Scientist: A methionine on a loop of our target, a 3D domain-containing protein, meets the helices of an 89-residue minibinder.

The target is: MIFEMVKTIIVVATIYHADPAQCNADYLTTASMKTINESNPQGHRWIAVSRDLEEHGFVFGAKVRVSGAGKLDGIWTVEDRMNKRYTKRIDFLVNKEMTGGKWNNVKIILVNEKV

The starting binder is: SVFEDLARAAREILAEEGIEPELQEAMIGYLRRLFDRLMAANPYSKENQKAFVNRFVGTLAKNLEPEAAERLRQELKEVIKAAYGIDLN

The predicted pose of the binder on its target:
Amino acid sequence: MIFEMVKTIIVVATIYHADPAQCNADYLTTASMKTINESNPQGHRWIAVSRDLEEHGFVFGAKVRVSGAGKLDGIWTVEDRMNKRYTKRIDFLVNKEMTGGKWNNVKIILVNEKV
Amino acid sequence: SVFEDLARAAREILAEEGIEPELQEAMIGYLRRLFDRLMAANPYSKENQKAFVNRFVGTLAKNLEPEAAERLRQELKEVIKAAYGIDLN
Repeated sequence: MIFEMVKTIIVVATIYHADPAQCNADYLTTASMKTINESNPQGHRWIAVSRDLEEHGFVFGAKVRVSGAGKLDGIWTVEDRMNKRYTKRIDFLVNKEMTGGKWNNVKIILVNEKV
Repeated sequence: SVFEDLARAAREILAEEGIEPELQEAMIGYLRRLFDRLMAANPYSKENQKAFVNRFVGTLAKNLEPEAAERLRQELKEVIKAAYGIDLN
């Protein structure tokens, strides 16, 4: 039996909001097709990841321990996807009250092994 | 059916982009619900058809490169033009 190796990856982290522009239900739907709770998006603990991270196991549903992002540190779940041009990036889904945020040396690690 | 043609267009491009079958199935389900909400009540409304195309592509583009998203947009417009005779820009 081969365990998936524990791998720490260093990323740049930013934040994003569920933007309700033009009553478009798309703003409340993630790339994994899950529905965002409009009143408390951050409560889901969801992140978007850049495409390059998928080959390292950071796929939809993966639980990720995040370190180096201050009060956003902790366990998050991958449920969204960033544009292909980004590399080594994650994006926290946060509530509108949190504006701005960028962390340059964030450690991410898978906390549940799923094959 | 019109929905089958829409789903075929979406599935084809999602498969080209390497989207796993389970996620494709979830996206097709979303497409059906969106279609039912916007199109079945008034399938000849140009506003509803434009909104459907924009929202569908905008949501799915999270899994698509820009040029693939644009191909999807054009294919949805063609299917709707063929089915309803309405020309979307």

How do they fit together?

Colleague: Every structure and effect here is computed, with nothing measured at the bench. That methionine is target M33, and binder A26, M27 and Y30 on helix 2 and T59 on helix 3 gather around it. The binder loop after helix 3 reaches target A31, R51 and R81, among others.

Scientist: What does K62→A + L64→V do in that binder loop?

Colleague: It is predicted to diminish binding. Binder K62 hydrogen-bonds to the backbone of target T29 and rests against A31, while binder L64 only grazes target R51. The mutant cannot be placed reliably. Losing lysine's reach may be the cost, but the mutations aren't separated.

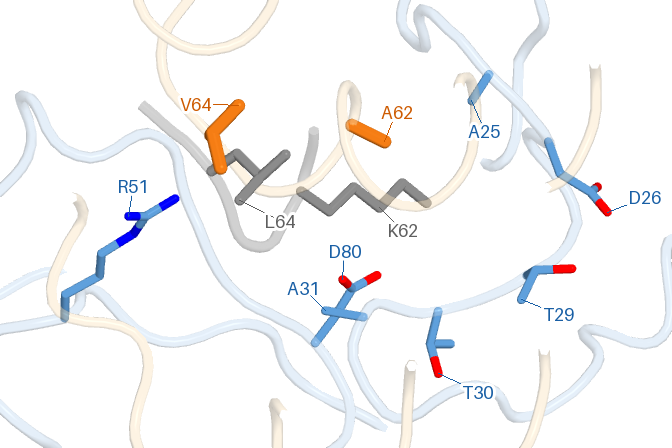
Binder K62→A + L64→V near target T29, A31 and R51, with old side chains gray, new ones orange and target residues blue. In every panel, a dashed line is a polar contact in that particular model; the discussion ignores those that don't recur across predictions.

Scientist: And N63→S, in the same loop?

Colleague: This too is predicted to diminish binding. Binder N63 lies against target A31 and R81, hydrogen-bonding to R81 and the A31 backbone. No dependable pose emerges with serine, which is probably too short to bridge those partners as an amide can.

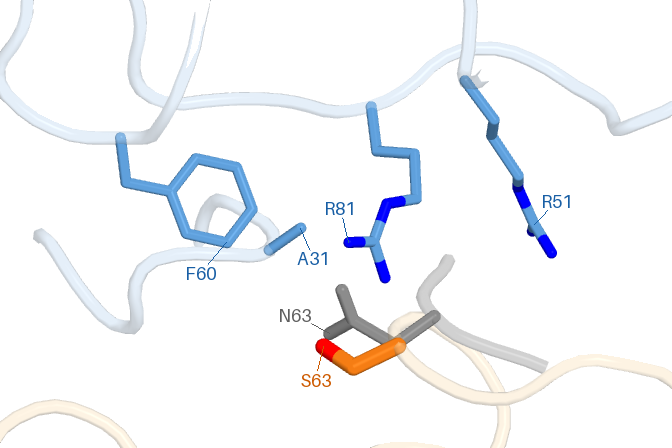
Binder N63→S with target A31, R51, F60 and R81.

Scientist: How about L23→I + E65→H?

Colleague: The prediction is diminished binding. Binder L23, on helix 2, sits against target S32 and F60, and binder loop residue E65 forms a salt bridge with target R51 and touches K84. The mutant's placement is uncertain. Either isoleucine's branching near the backbone or the lost negative charge could be responsible.

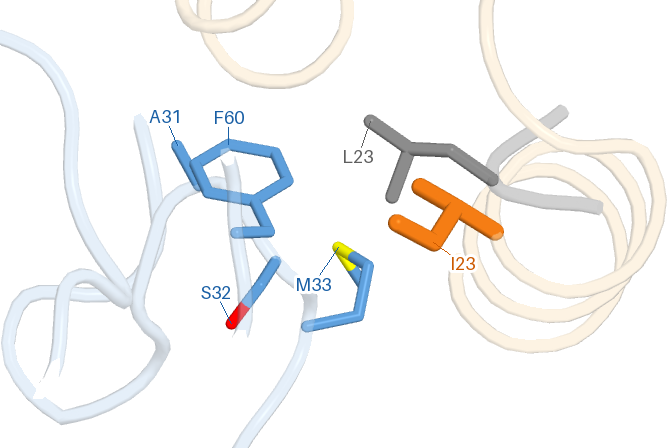
Binder L23→I with target S32, M33 and F60.

Scientist: What happens with N42→D + K50→R?

Colleague: Predicted binding stays about the same. Binder positions 42, in a loop, and 50, on helix 3, have no lasting contact with the target before or after. The starting sequence remains the working design.

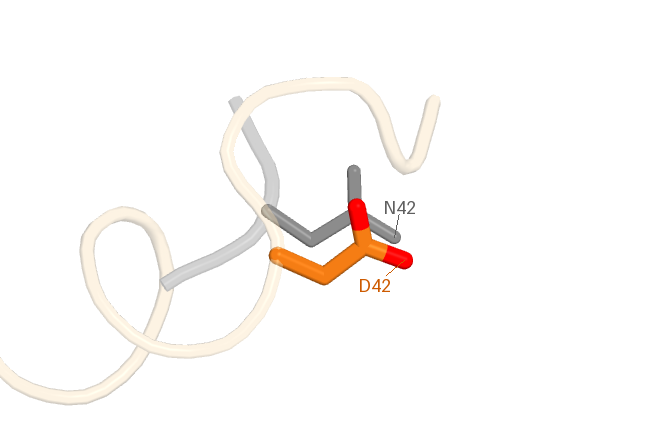
Binder N42→D, with no target residue close enough to draw.

Scientist: And L23→F alone?

Colleague: It is expected to diminish binding. Leucine's fit against target S32 and F60 gives way to a complex with no clear arrangement. Phenylalanine is also hydrophobic, so I infer that size and shape matter here.

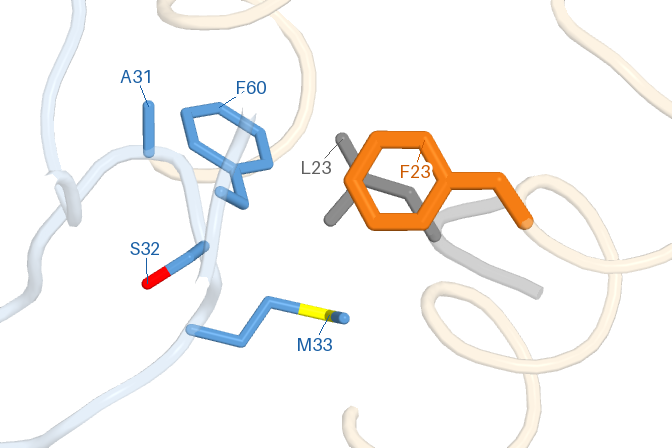
Binder L23→F with target S32, M33 and F60.

Scientist: What about D36→A, on binder helix 2?

Colleague: That is predicted to boost binding, and the mutant becomes the working design. Neither side chain steadily touches the target. Elsewhere, binder L60 gains packing against target M33 as binder T59 loses it. Binder K62 gives up its hydrogen bond to target T29, and binder N63 its packing against target A31. Alanine favors a helix more than aspartate does, which may help, but the contacts don't clearly explain the gain.

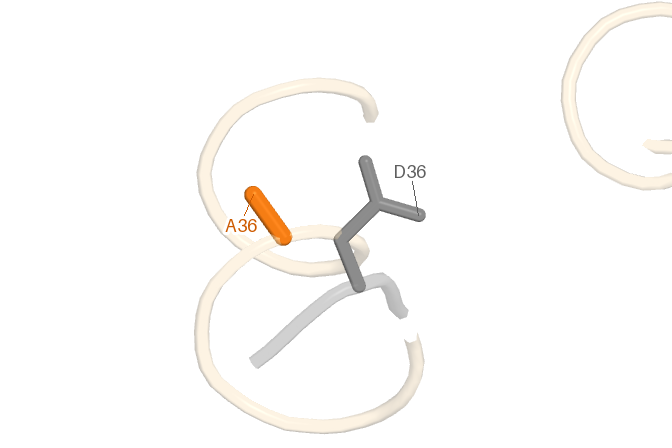
Binder D36→A, with no target residue within drawing range.

Scientist: From there, how does A26→W + T59→H fare?

Colleague: The pair is predicted to diminish binding sharply. Binder A26 nestles against target M33, and binder T59 now lies against target D26 and T29. The mutant has no trustworthy pose. Both mutations put rings where small side chains fit, so crowding at either is plausible.

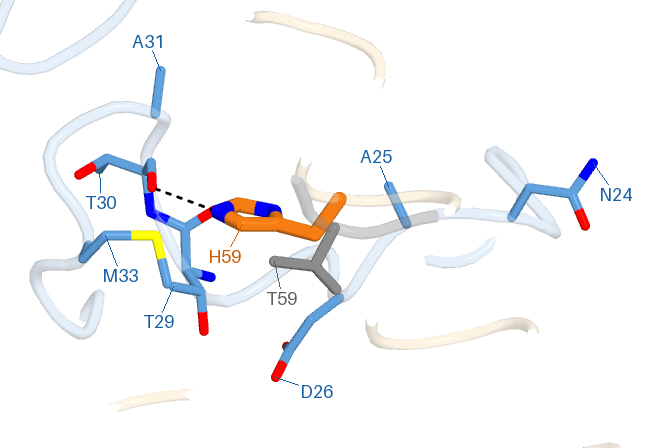
Binder T59→H with target D26, T29 and M33.

Scientist: And A26→M + R55→H?

Colleague: Binding is predicted to diminish. Methionine at binder position 26 still touches target M33. On helix 3, binder R55 lies along target A25 and D26, whereas histidine only brushes D26. That suggests arginine's length is useful, though methionine may share the blame.

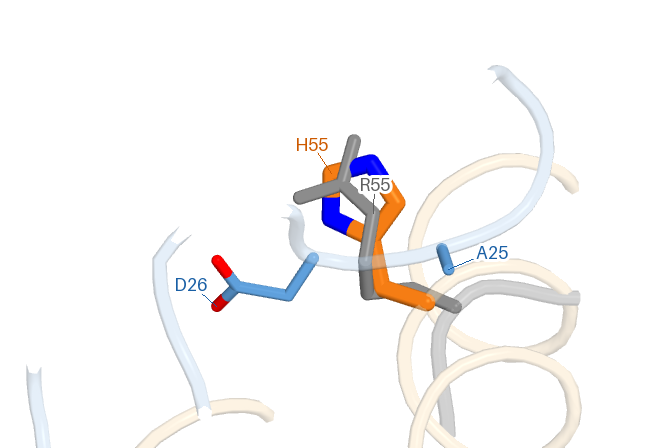
Binder R55→H with target A25 and D26.

Scientist: What comes of K62→W + N63→I?

Colleague: Predicted binding is greatly diminished. In the working design, binder K62 touches target A31, forms a salt bridge with D80, and hydrogen-bonds through its own backbone to target R51 and R81. Binder N63 hydrogen-bonds to target A31 and R81. The mutant's position is unresolved, but tryptophan carries no charge and isoleucine's side chain cannot hydrogen-bond, so they probably suit this polar patch poorly.

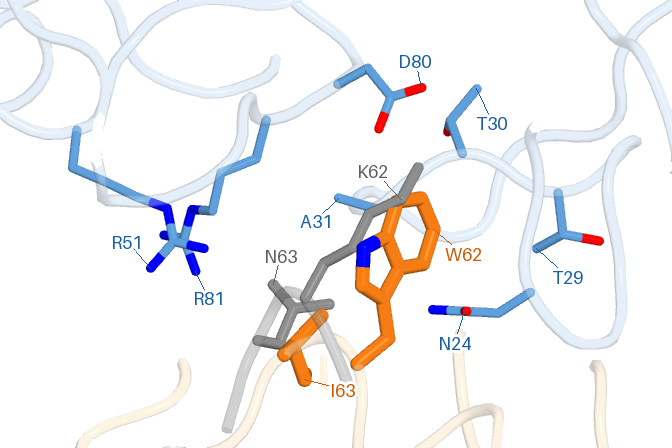
Binder K62→W + N63→I laid onto the earlier design's pose, with target A31, R51, D80 and R81.

Scientist: How about A61→I + E65→D, in that binder loop?

Colleague: They are predicted to diminish binding severely. Binder A61 has no steady partner, E65 by now only skims target K84, and the mutant can't be positioned with confidence. Such light contacts don't explain so large a loss, although an altered loop shape might.

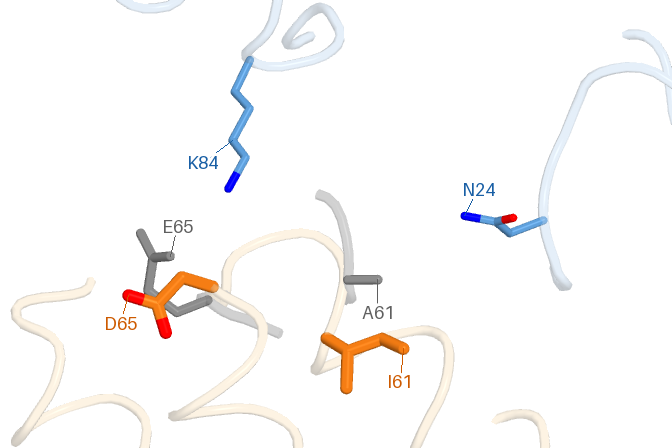
Binder A61→I + E65→D laid onto the earlier design's pose, with target N24 and K84.

Scientist: And A61→H + A69→L?

Colleague: Together they are predicted to boost binding, and both join the working design. Binder H61 just reaches target A25, where alanine made no stable contact, while position 69, on helix 4, still has none. Binder Y30 gains packing against target T29, and binder N54 against target N24. The binder may sit more snugly, but neither mutation can be credited alone.

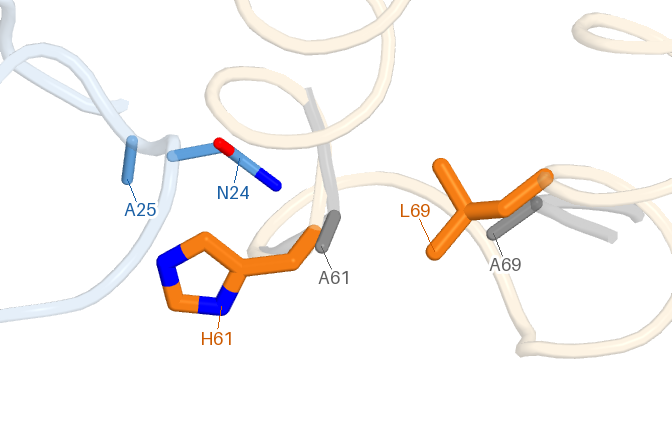
Binder A61→H + A69→L with target N24 and A25.

Scientist: What does L23→D + T59→R do?

Colleague: It is expected to diminish binding steeply. Binder L23 leans on target S32 and F60, while binder T59 fits against target D26 and T29 and hydrogen-bonds to the D26 backbone. No reliable arrangement appears for the mutant. A charge beside a phenyl ring could be costly, as could a long arginine in threonine's small space.

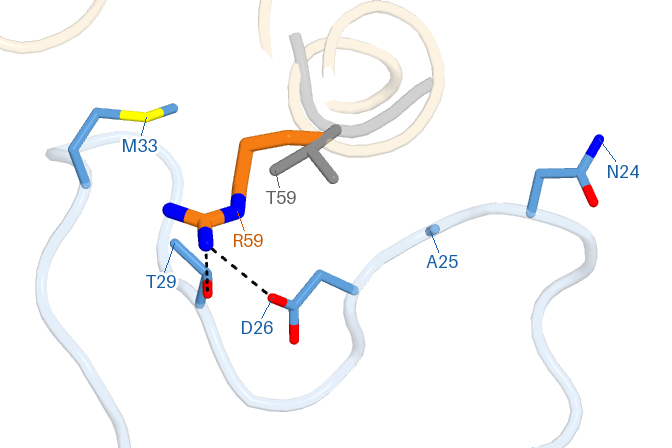
Binder T59→R with target D26, T29 and M33.

Scientist: And Y30→W + N63→Y?

Colleague: Here the prediction is strongly diminished binding. Binder Y30 hydrogen-bonds to target D26 and rests on T29 and M33, and binder N63 retains its bonds to target A31 and R81. Where the mutant sits is unclear. Tryptophan lacks tyrosine's hydroxyl, and tyrosine is much larger than asparagine, so either could upset the hydrogen bonding.

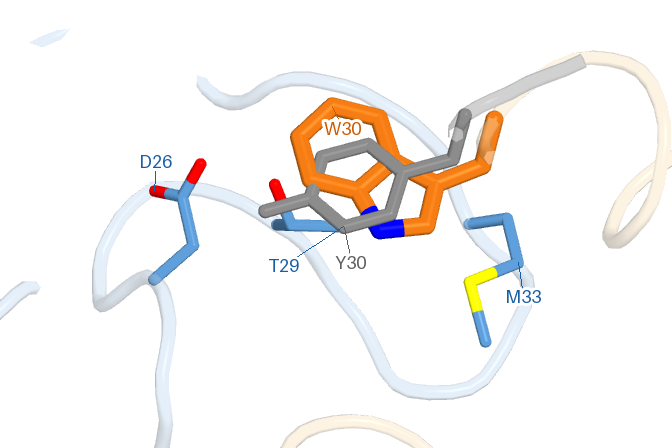
Binder Y30→W with target D26, T29 and M33.

Scientist: How does M27→V + T59→A turn out?

Colleague: It is predicted to diminish binding by a wide margin. Binder V27 still touches target M33, as methionine does. Binder A59, however, loses threonine's hydrogen bond and packing at target D26 and T29, and merely grazes M33. Binder N54 and R55 also let go of target N24, and R55 of target D26. Threonine may hold helix 3 against this target loop, though valine's part isn't isolated.

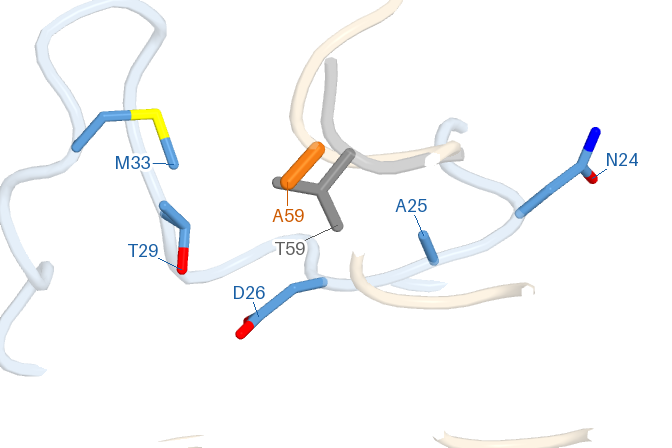
Binder T59→A with target N24, D26, T29 and M33.

Scientist: What about A26→F alone?

Colleague: Binding is predicted to diminish drastically. Binder A26 tucks against target M33, and with phenylalanine there is no convincing pose. A rigid ring probably doesn't fit. That agrees with the mutant carrying tryptophan here, while flexible methionine keeps the contact in a mutant with a smaller loss.

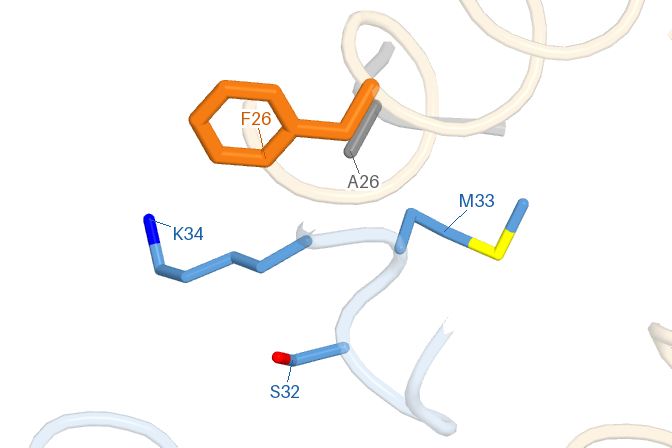
Binder A26→F with target S32, M33 and K34.

Scientist: And R73→K + K81→L, on binder helix 4?

Colleague: This pair is predicted to boost binding, and the working design takes both. Neither position holds a contact with the target before or after, so the contacts leave the gain unexplained.

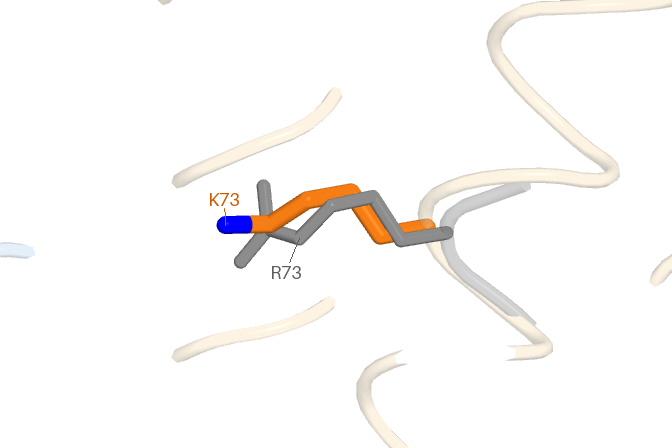
Binder R73→K, with no target residue near enough to show.

Scientist: Which design is best overall?

Colleague: The one carrying D36→A + A61→H + A69→L + R73→K + K81→L. Its predicted binding is far better than at the start, and its interface is confidently modelled.

Its sequence is: SVFEDLARAAREILAEEGIEPELQEAMIGYLRRLFARLMAANPYSKENQKAFVNRFVGTLHKNLEPEALERLKQELKEVILAAYGIDLN

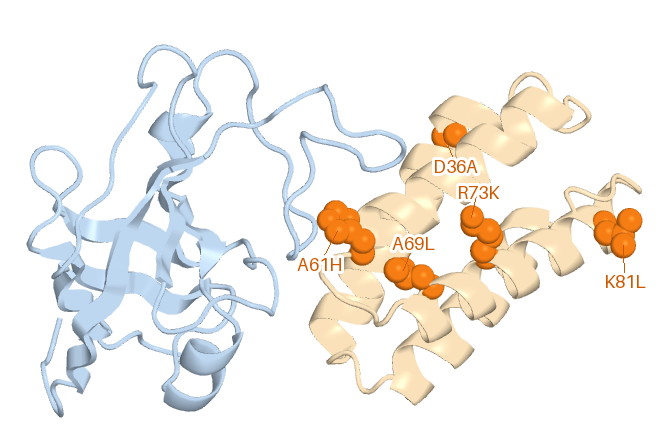
The whole final complex, with the target pale blue, the binder pale orange and side chains that differ from the start as orange spheres.

Scientist: So what does this target want from a binder?

Colleague: The predictions favor a hydrophobic cradle for target M33, made of binder A26, M27, Y30 and L60, with position 26 kept small. Against target S32 and F60, they prefer leucine at binder position 23. The target loop from N24 to T29 suits the hydroxyl-bearing Y30 and T59 of the binder, supported by N54 and the long R55. In the binder loop, they favor the N63 amide for target A31 and R81, positive K62 for target D80, and negative E65, which ends up paired with target K84.

They disfavor rings at binder positions 23 and 26, and shortening N63 to serine. Judging from paired mutations, it is also best to avoid replacing T59 or making K62 and N63 hydrophobic. The predicted gains all come from positions at the edge of the interface or outside it, with the central side chains left intact.